Q: What is the target, and where does the binder sit on it?

A: It is a helix-turn-helix type 11 domain-containing protein from Bacteroidaceae. The site runs along its N-terminal helix and extends onto neighbouring helices and loops. Every structure and binding outcome here is computed rather than measured.

Q: Here is the target sequence: MTTLSVISYIERINRVYRLIRMERTGSLDELASLLRVSRRTINNYLEELRLMGAEIRFSRRRNTYYFGNNFVLHATVEARIDADVLDKPHEKEDDIYNYNKH

And here is the starting design, a 94-residue minibinder: SKLTPEERERRERNGKQIIDALLRAFPGMTPEEAEKTLRNLTRRERKEFKKEFKKLDKEYKEELKAAGVSKKEAKEEREKSKAFHQFVLDYGLQ

Predicted structure:
């Protein structure tokens, strides 16, 4: 196992999470094609999110996966809190967390 | 950068979610190995992560376009993705 395989796996989980949250996945086959991975690999990502607590449903009418519960991938919550601070009008324009700072 | 106790606790909790996912995906990895890998990145490994994240961002831009996401919505989603990339890099510096 390589360091790059670890980061690729983490990023792929996050991408599936984001696309489901946006309700822009398409079907299983379309999502696999979009991310250039196998159907089995997509199913593994979906199962991982389920193990984290996601309830994942599919809408045939909208042709998309979506969350049936108020699931949050917590690393994204950390990033959203930082972005909200940066976007608040009453705050100074200082970057508290610059994405390229580290 | 020095973290408040609350920020440190939150980042540890969020980092555990990622660690647990790695342990399920890579059955030969111990919890200690997963934590060490993310916390003890060498300078070379950090450079490789940054390079890979930039490549992944370019791919994400095209994926969002192919998924029919508007330019405005795509910009917002890419910012969240970049913040997630930064969280991963920052975890190793805590």
């Amino acid at each position: 196992m390589t360091t790059l395989s670890v980061i690729s796996y983490i990023e792929r989980i996050n991408r599936v999470y984001r696309l489901i949250r946006m309700e822009r996945t398409g079907s299983l086959d379309e999502l696999a094609s979009l991310l250039r991975v196998s159907r089995r690999t997509i199913n593994n990502y979906l199962e991982e999110l389920r193990l984290m607590g996601a309830e994942i449903r599919f809408s045939r009418r909208r042709n998309t996966y979506y969350f049936g519960n108020n699931f949050v991938l917590h690393a994204t919550v950390e990033a959203r809190i930082d972005a909200d601070v940066l976007d608040k009008p009453h705050e100074k324009e200082d970057d508290i967390y610059n994405y390229n700072k580290h | 950068s020095k973290l408040t106790p609350e920020e440190r606790e939150r980042r540890e909790r969020n980092g555990k979610q990622i660690i647990d996912a790695l342990l399920r995906a890579f059955p030969g990895m111990t919890p200690e190995e997963a934590e060490k890998t993310l916390r003890n990145l060498t300078r070379r490994e950090r450079k490789e992560f940054k390079k890979e994240f930039k490549k992944l961002d370019k791919e994400y831009k095209e994926e969002l376009k192919a998924a029919g996401v508007s330019k405005k919505e795509a910009k917002e989603e890419r910012e969240k993705s970049k913040a997630f990339h930064q969280f991963v890099l920052d975890y190793g510096l805590q």

Each trial makes one substitution in the parent sequence, meaning the best design so far. What is the verdict on A21T?

A: Beneficial, by prediction. The binder's Ala21, in its first helix, rests against target Glu48, whereas threonine finds no lasting partner. Elsewhere, binder Val88 gains contact with target Ile7, but other contacts lapse, including binder Glu59's salt bridge to target Arg15. These changes do not clearly explain the gain. A21T joins the parent sequence.

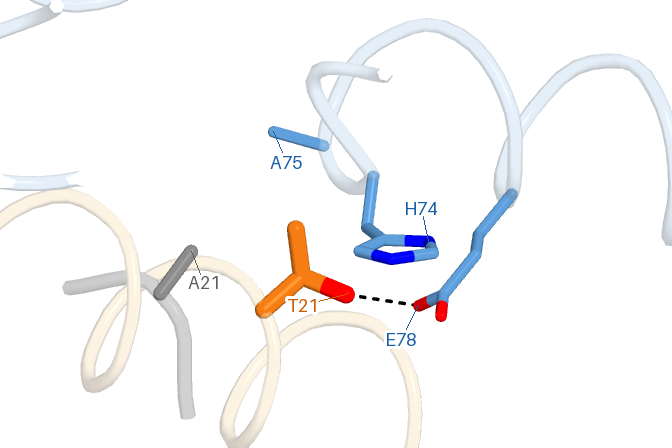
A21T near target His74, Ala75 and Glu78, with the old side chain gray, the new one orange and target residues blue. These views use one predicted model apiece and draw its polar contacts as dashes; the text follows the consensus of the predictions, so the two can differ.

Q: Does N14Q disrupt association with the target?

A: No, predicted association is unaffected. In the binder's first helix, Asn14 only grazes target Asp82, while the longer glutamine lies against target Glu78. That brings no clear advantage, so asparagine stays.

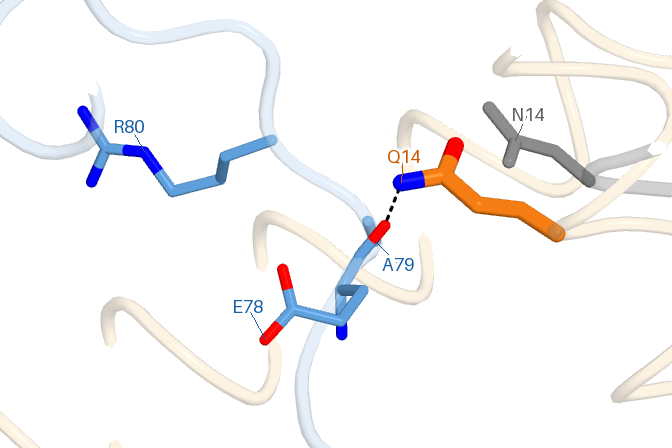
N14Q with target Glu78, Ala79 and Arg80.

Q: Should the Y60L variant bind worse than the parent sequence?

A: No, it should bind about the same. Tyr60, in the binder's second helix, leans on target Arg15, while leucine only brushes target Arg15 and Arg18. New polar contacts elsewhere, including the restored bridge from binder Glu59 to target Arg15, may compensate. Tyrosine is kept.

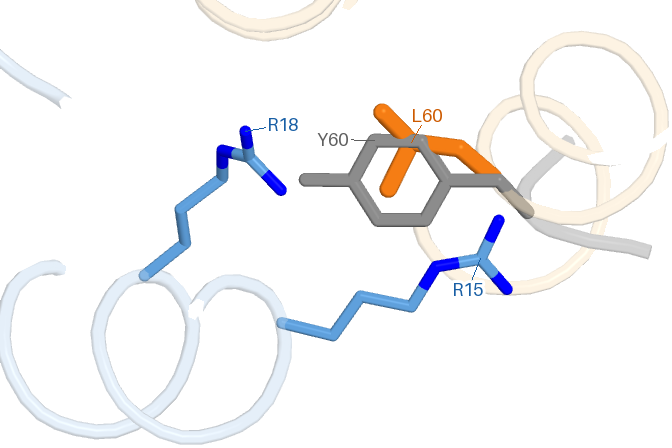
Y60L beside target Arg15 and Arg18.

Q: Is Q17L bad news for binding?

A: No, the prediction is neutral. The binder settles differently, but neither glutamine nor leucine holds a consistent target contact from this first-helix position. The added hydrophobic surface apparently goes unused, and the parent sequence stands.

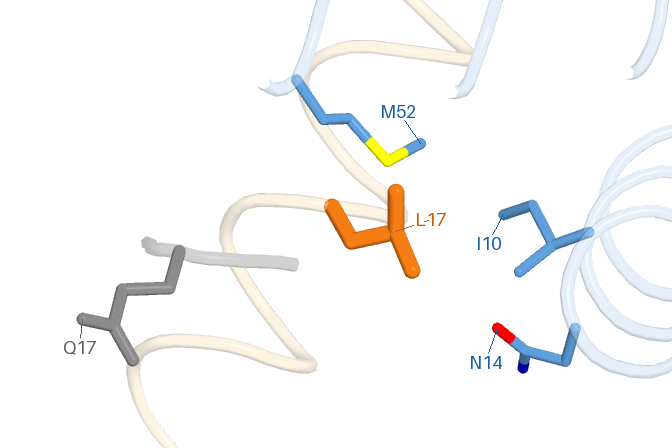
Q17L with target Ile10, Asn14 and Met52.

Q: What happens to affinity with E79L?

A: Predicted affinity holds steady. Glu79, in the binder's third helix, hydrogen-bonds to target Tyr99, which a leucine side chain cannot do. The binder repositions, its Arg13 meeting target His74 while its His85 stops resting on target Glu11. The hydrogen bond seems dispensable, though Glu79 remains.

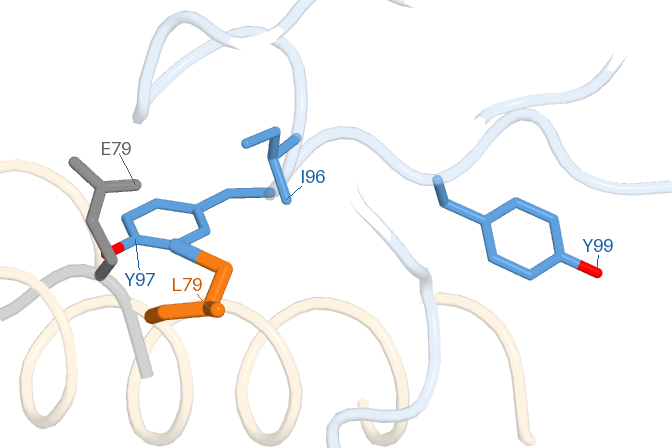
E79L near target Ile96, Tyr97 and Tyr99.

Q: What is the verdict on R13Q?

A: Neutral, as modelled. Neither side chain at this spot in the binder's first helix reliably reaches the target, which probably explains why removing the charge matters little. The parent sequence is unchanged.

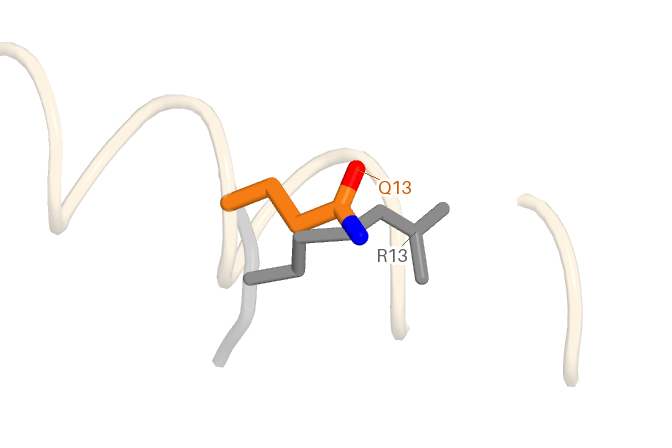
R13Q, with no target residue close enough to be drawn.

Q: Does A83I disrupt association?

A: No, computed association is essentially unchanged. Ala83, in the binder's third helix, has no regular partner in the parent sequence. The bulkier isoleucine reaches target Arg80, but touching this charged residue appears to add little. Alanine stays.

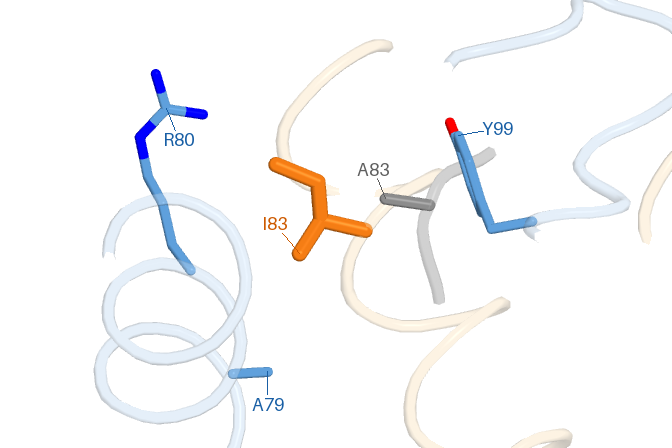
A83I with target Ala79, Arg80 and Tyr99.

Q: Would you expect V88E to bind worse than the parent sequence?

A: Yes, it is predicted to be far worse. Val88, late in the binder's third helix, sits against target Ile7. With glutamate, the binder cannot be placed with confidence, so its new contacts are unknown. A likely cause is the cost of burying a charge against a hydrophobic side chain. Valine is retained.

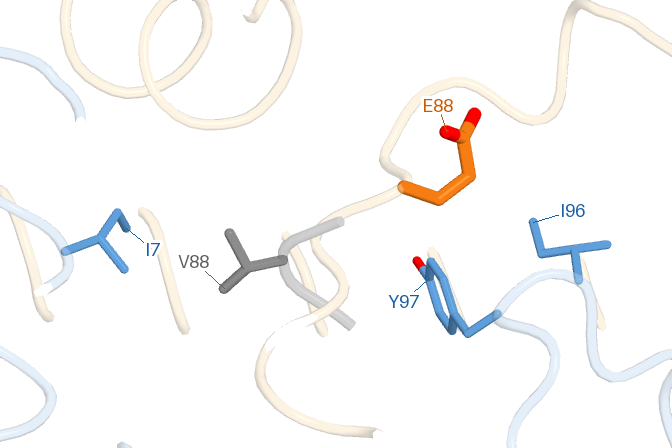
V88E laid onto the earlier design's pose, with target Ile7, Ile96 and Tyr97.

Q: Does Q86K spell trouble for binding?

A: No, predicted binding is much the same. In the binder's third helix, Gln86 skims target Tyr97, and lysine skims target Tyr99 instead. Both contacts are marginal, so the position seems peripheral. Glutamine stays.

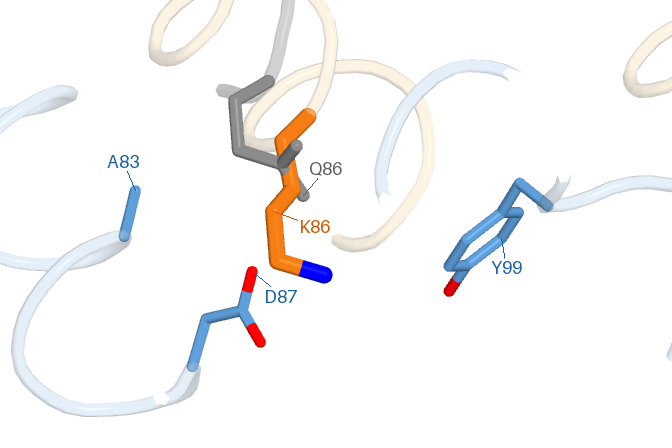
Q86K near target Ala83, Asp87 and Tyr99.

Q: How does affinity respond to T21V?

A: Modelled affinity stays level. Valine resembles the binder's Thr21 in shape, with a methyl replacing the hydroxyl, and it reaches target Tyr9 where threonine has no stable contact. Since both fare alike, the earlier gain over alanine may reflect size or branching more than hydrogen bonding. Threonine is kept.

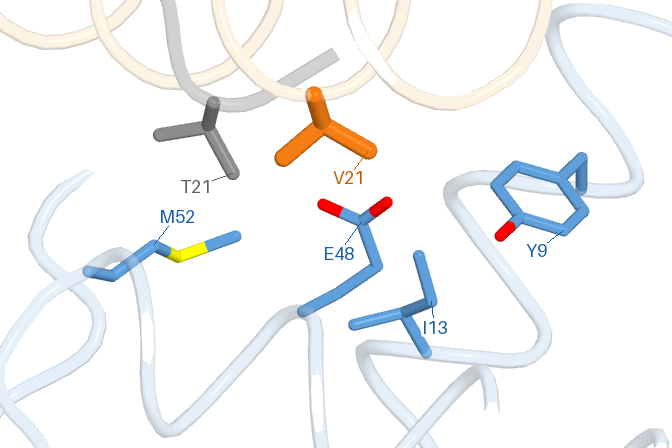
T21V with target Tyr9, Ile13, Glu48 and Met52.

Q: Your verdict on L56K?

A: Detrimental, according to the prediction. Leu56, in the binder's second helix, nestles against target Glu11 and Arg15 and forms a backbone hydrogen bond to the latter. Lysine keeps only that bond. The binder moves, separating its Phe53 from target Ile7 and its Ser81 from target Glu11. A flexible positive side chain probably fits poorly beside arginine, so leucine stays.

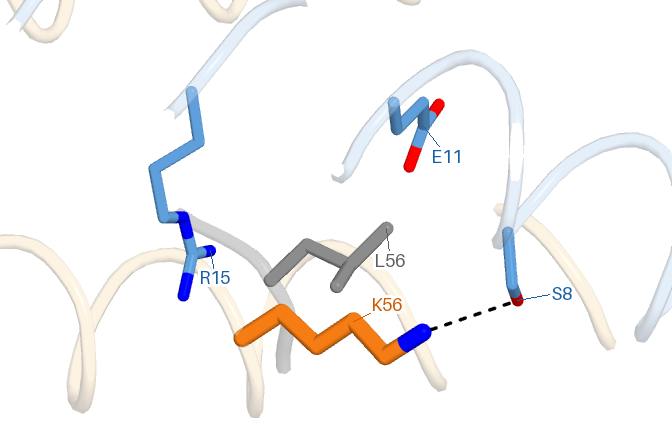
L56K beside target Ser8, Glu11 and Arg15.

Q: Does D90R disrupt association?

A: Yes, predicted association weakens. Asp90, near the end of the binder's third helix, has no persistent target contact, while arginine reaches target Asp82 without a salt bridge. The binder shifts, and its His85 no longer lies against target Glu11. That may contribute, but other contacts form too, leaving the cause unclear. Aspartate remains.

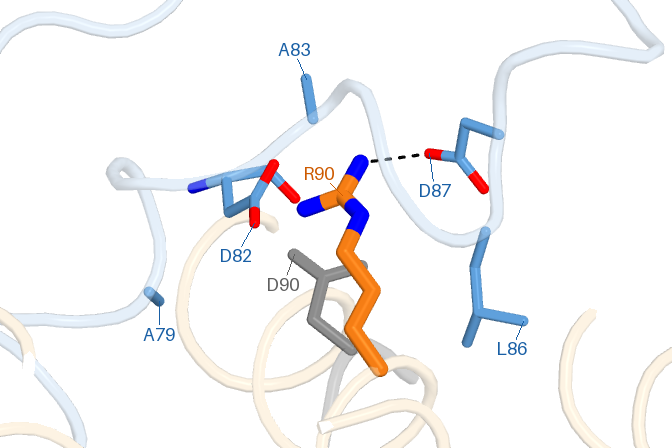
D90R with target Ala79, Asp82, Ala83, Leu86 and Asp87.

Q: Should F53L bind worse than the parent sequence?

A: Yes, it is expected to bind worse. Phe53, in the binder's second helix, presses on target Ile7, and leucine loses that contact. As the binder readjusts, its Phe49 also leaves target Thr3. Hydrophobicity alone seems insufficient here, perhaps because the ring's reach is needed. Phenylalanine is retained.

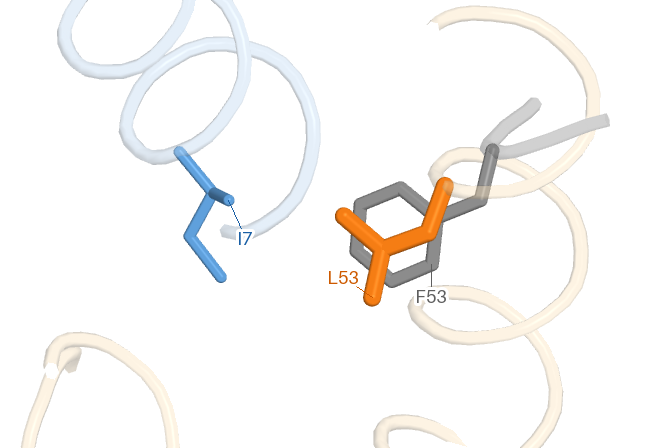
F53L beside target Ile7.

Q: Is Q17A bad news?

A: No, it is neutral in the prediction. The binder's Gln17 lacks a firm partner, and alanine just brushes target Ala75. With leucine also tolerated, this position appears undemanding. The parent sequence stands.

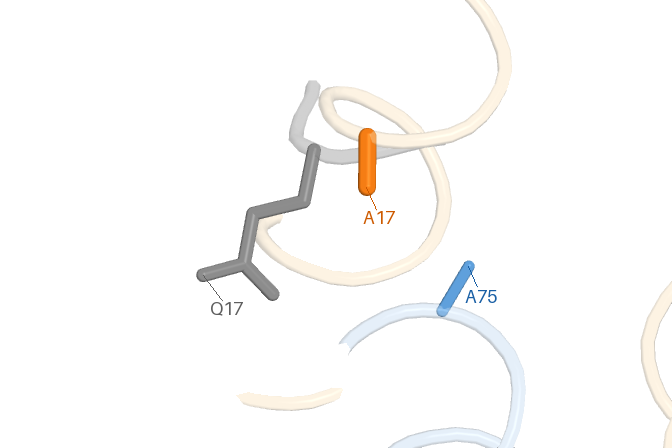
Q17A near target Ala75.

Q: What happens to affinity when L41D is introduced?

A: Predicted affinity rises greatly. Leu41, in the binder's second helix, hardly reaches target Thr3, whereas aspartate both lies against it and hydrogen-bonds to it. A short, negative acceptor plausibly suits this polar spot at the start of a target helix.

The binder also reseats, so the gain may be spread more widely. Its Glu52 now hydrogen-bonds to target Ser8, its Leu56 touches the same serine, and its Gln17 meets target Ala75. Some contacts disappear, including binder Leu22 with target Ile10. L41D joins A21T in the parent sequence.

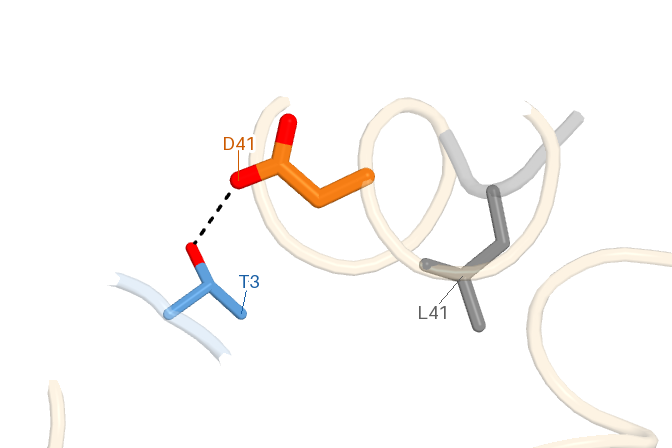
L41D beside target Thr3.

Q: And the verdict on E73S?

A: Neutral, as computed. Glu73, in the binder's third helix, forms a salt bridge with target Arg24, which the short, uncharged serine loses. The binder adjusts and gains contacts elsewhere, such as its Thr21 with target Val6. The bridge may be minor, or those gains may offset it. Glutamate stays.

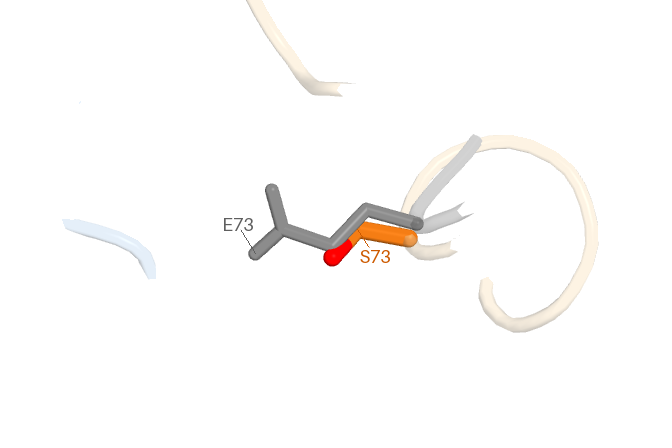
E73S, with no target residue near enough to be drawn.

Q: Which design is best overall?

A: A21T+L41D, which has a confidently modelled interface and is predicted to bind far better than the starting design.

Its sequence is: SKLTPEERERRERNGKQIIDTLLRAFPGMTPEEAEKTLRNDTRRERKEFKKEFKKLDKEYKEELKAAGVSKKEAKEEREKSKAFHQFVLDYGLQ

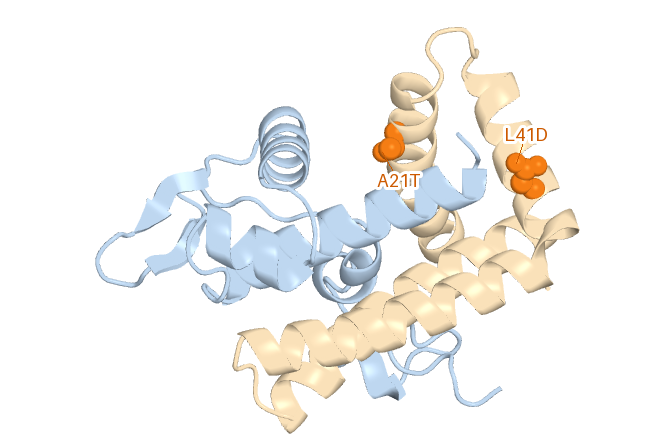
The whole final complex, with the target pale blue, the binder pale orange and the side chains that differ from the start as orange spheres.

Q: So what does this target want from a binder?

A: The predictions favor close, hydrophobic coverage of its N-terminal helix. Binder Phe53 and Val88 meet target Ile7, and binder Leu56 lies against target Ser8, Glu11 and Arg15. They also favor aspartate at binder position 41, hydrogen-bonding to target Thr3, and threonine or valine over alanine at position 21.

Other contacts in the final model are untested by substitution. Binder Leu22, Phe26, Phe49 and Phe84 extend the hydrophobic surface, binder Ser81 and His85 hydrogen-bond to target Glu11, and binder Glu59 and Glu63 pair with target Arg15. Binder positions 13, 14, 17, 60, 73, 79, 83 and 86 accept the substitutions tried with little predicted effect.

What the predictions disfavor in the binder is leucine in place of the ring at 53, lysine at 56, arginine at 90 and, above all, glutamate at 88, facing the target's hydrophobic Ile7.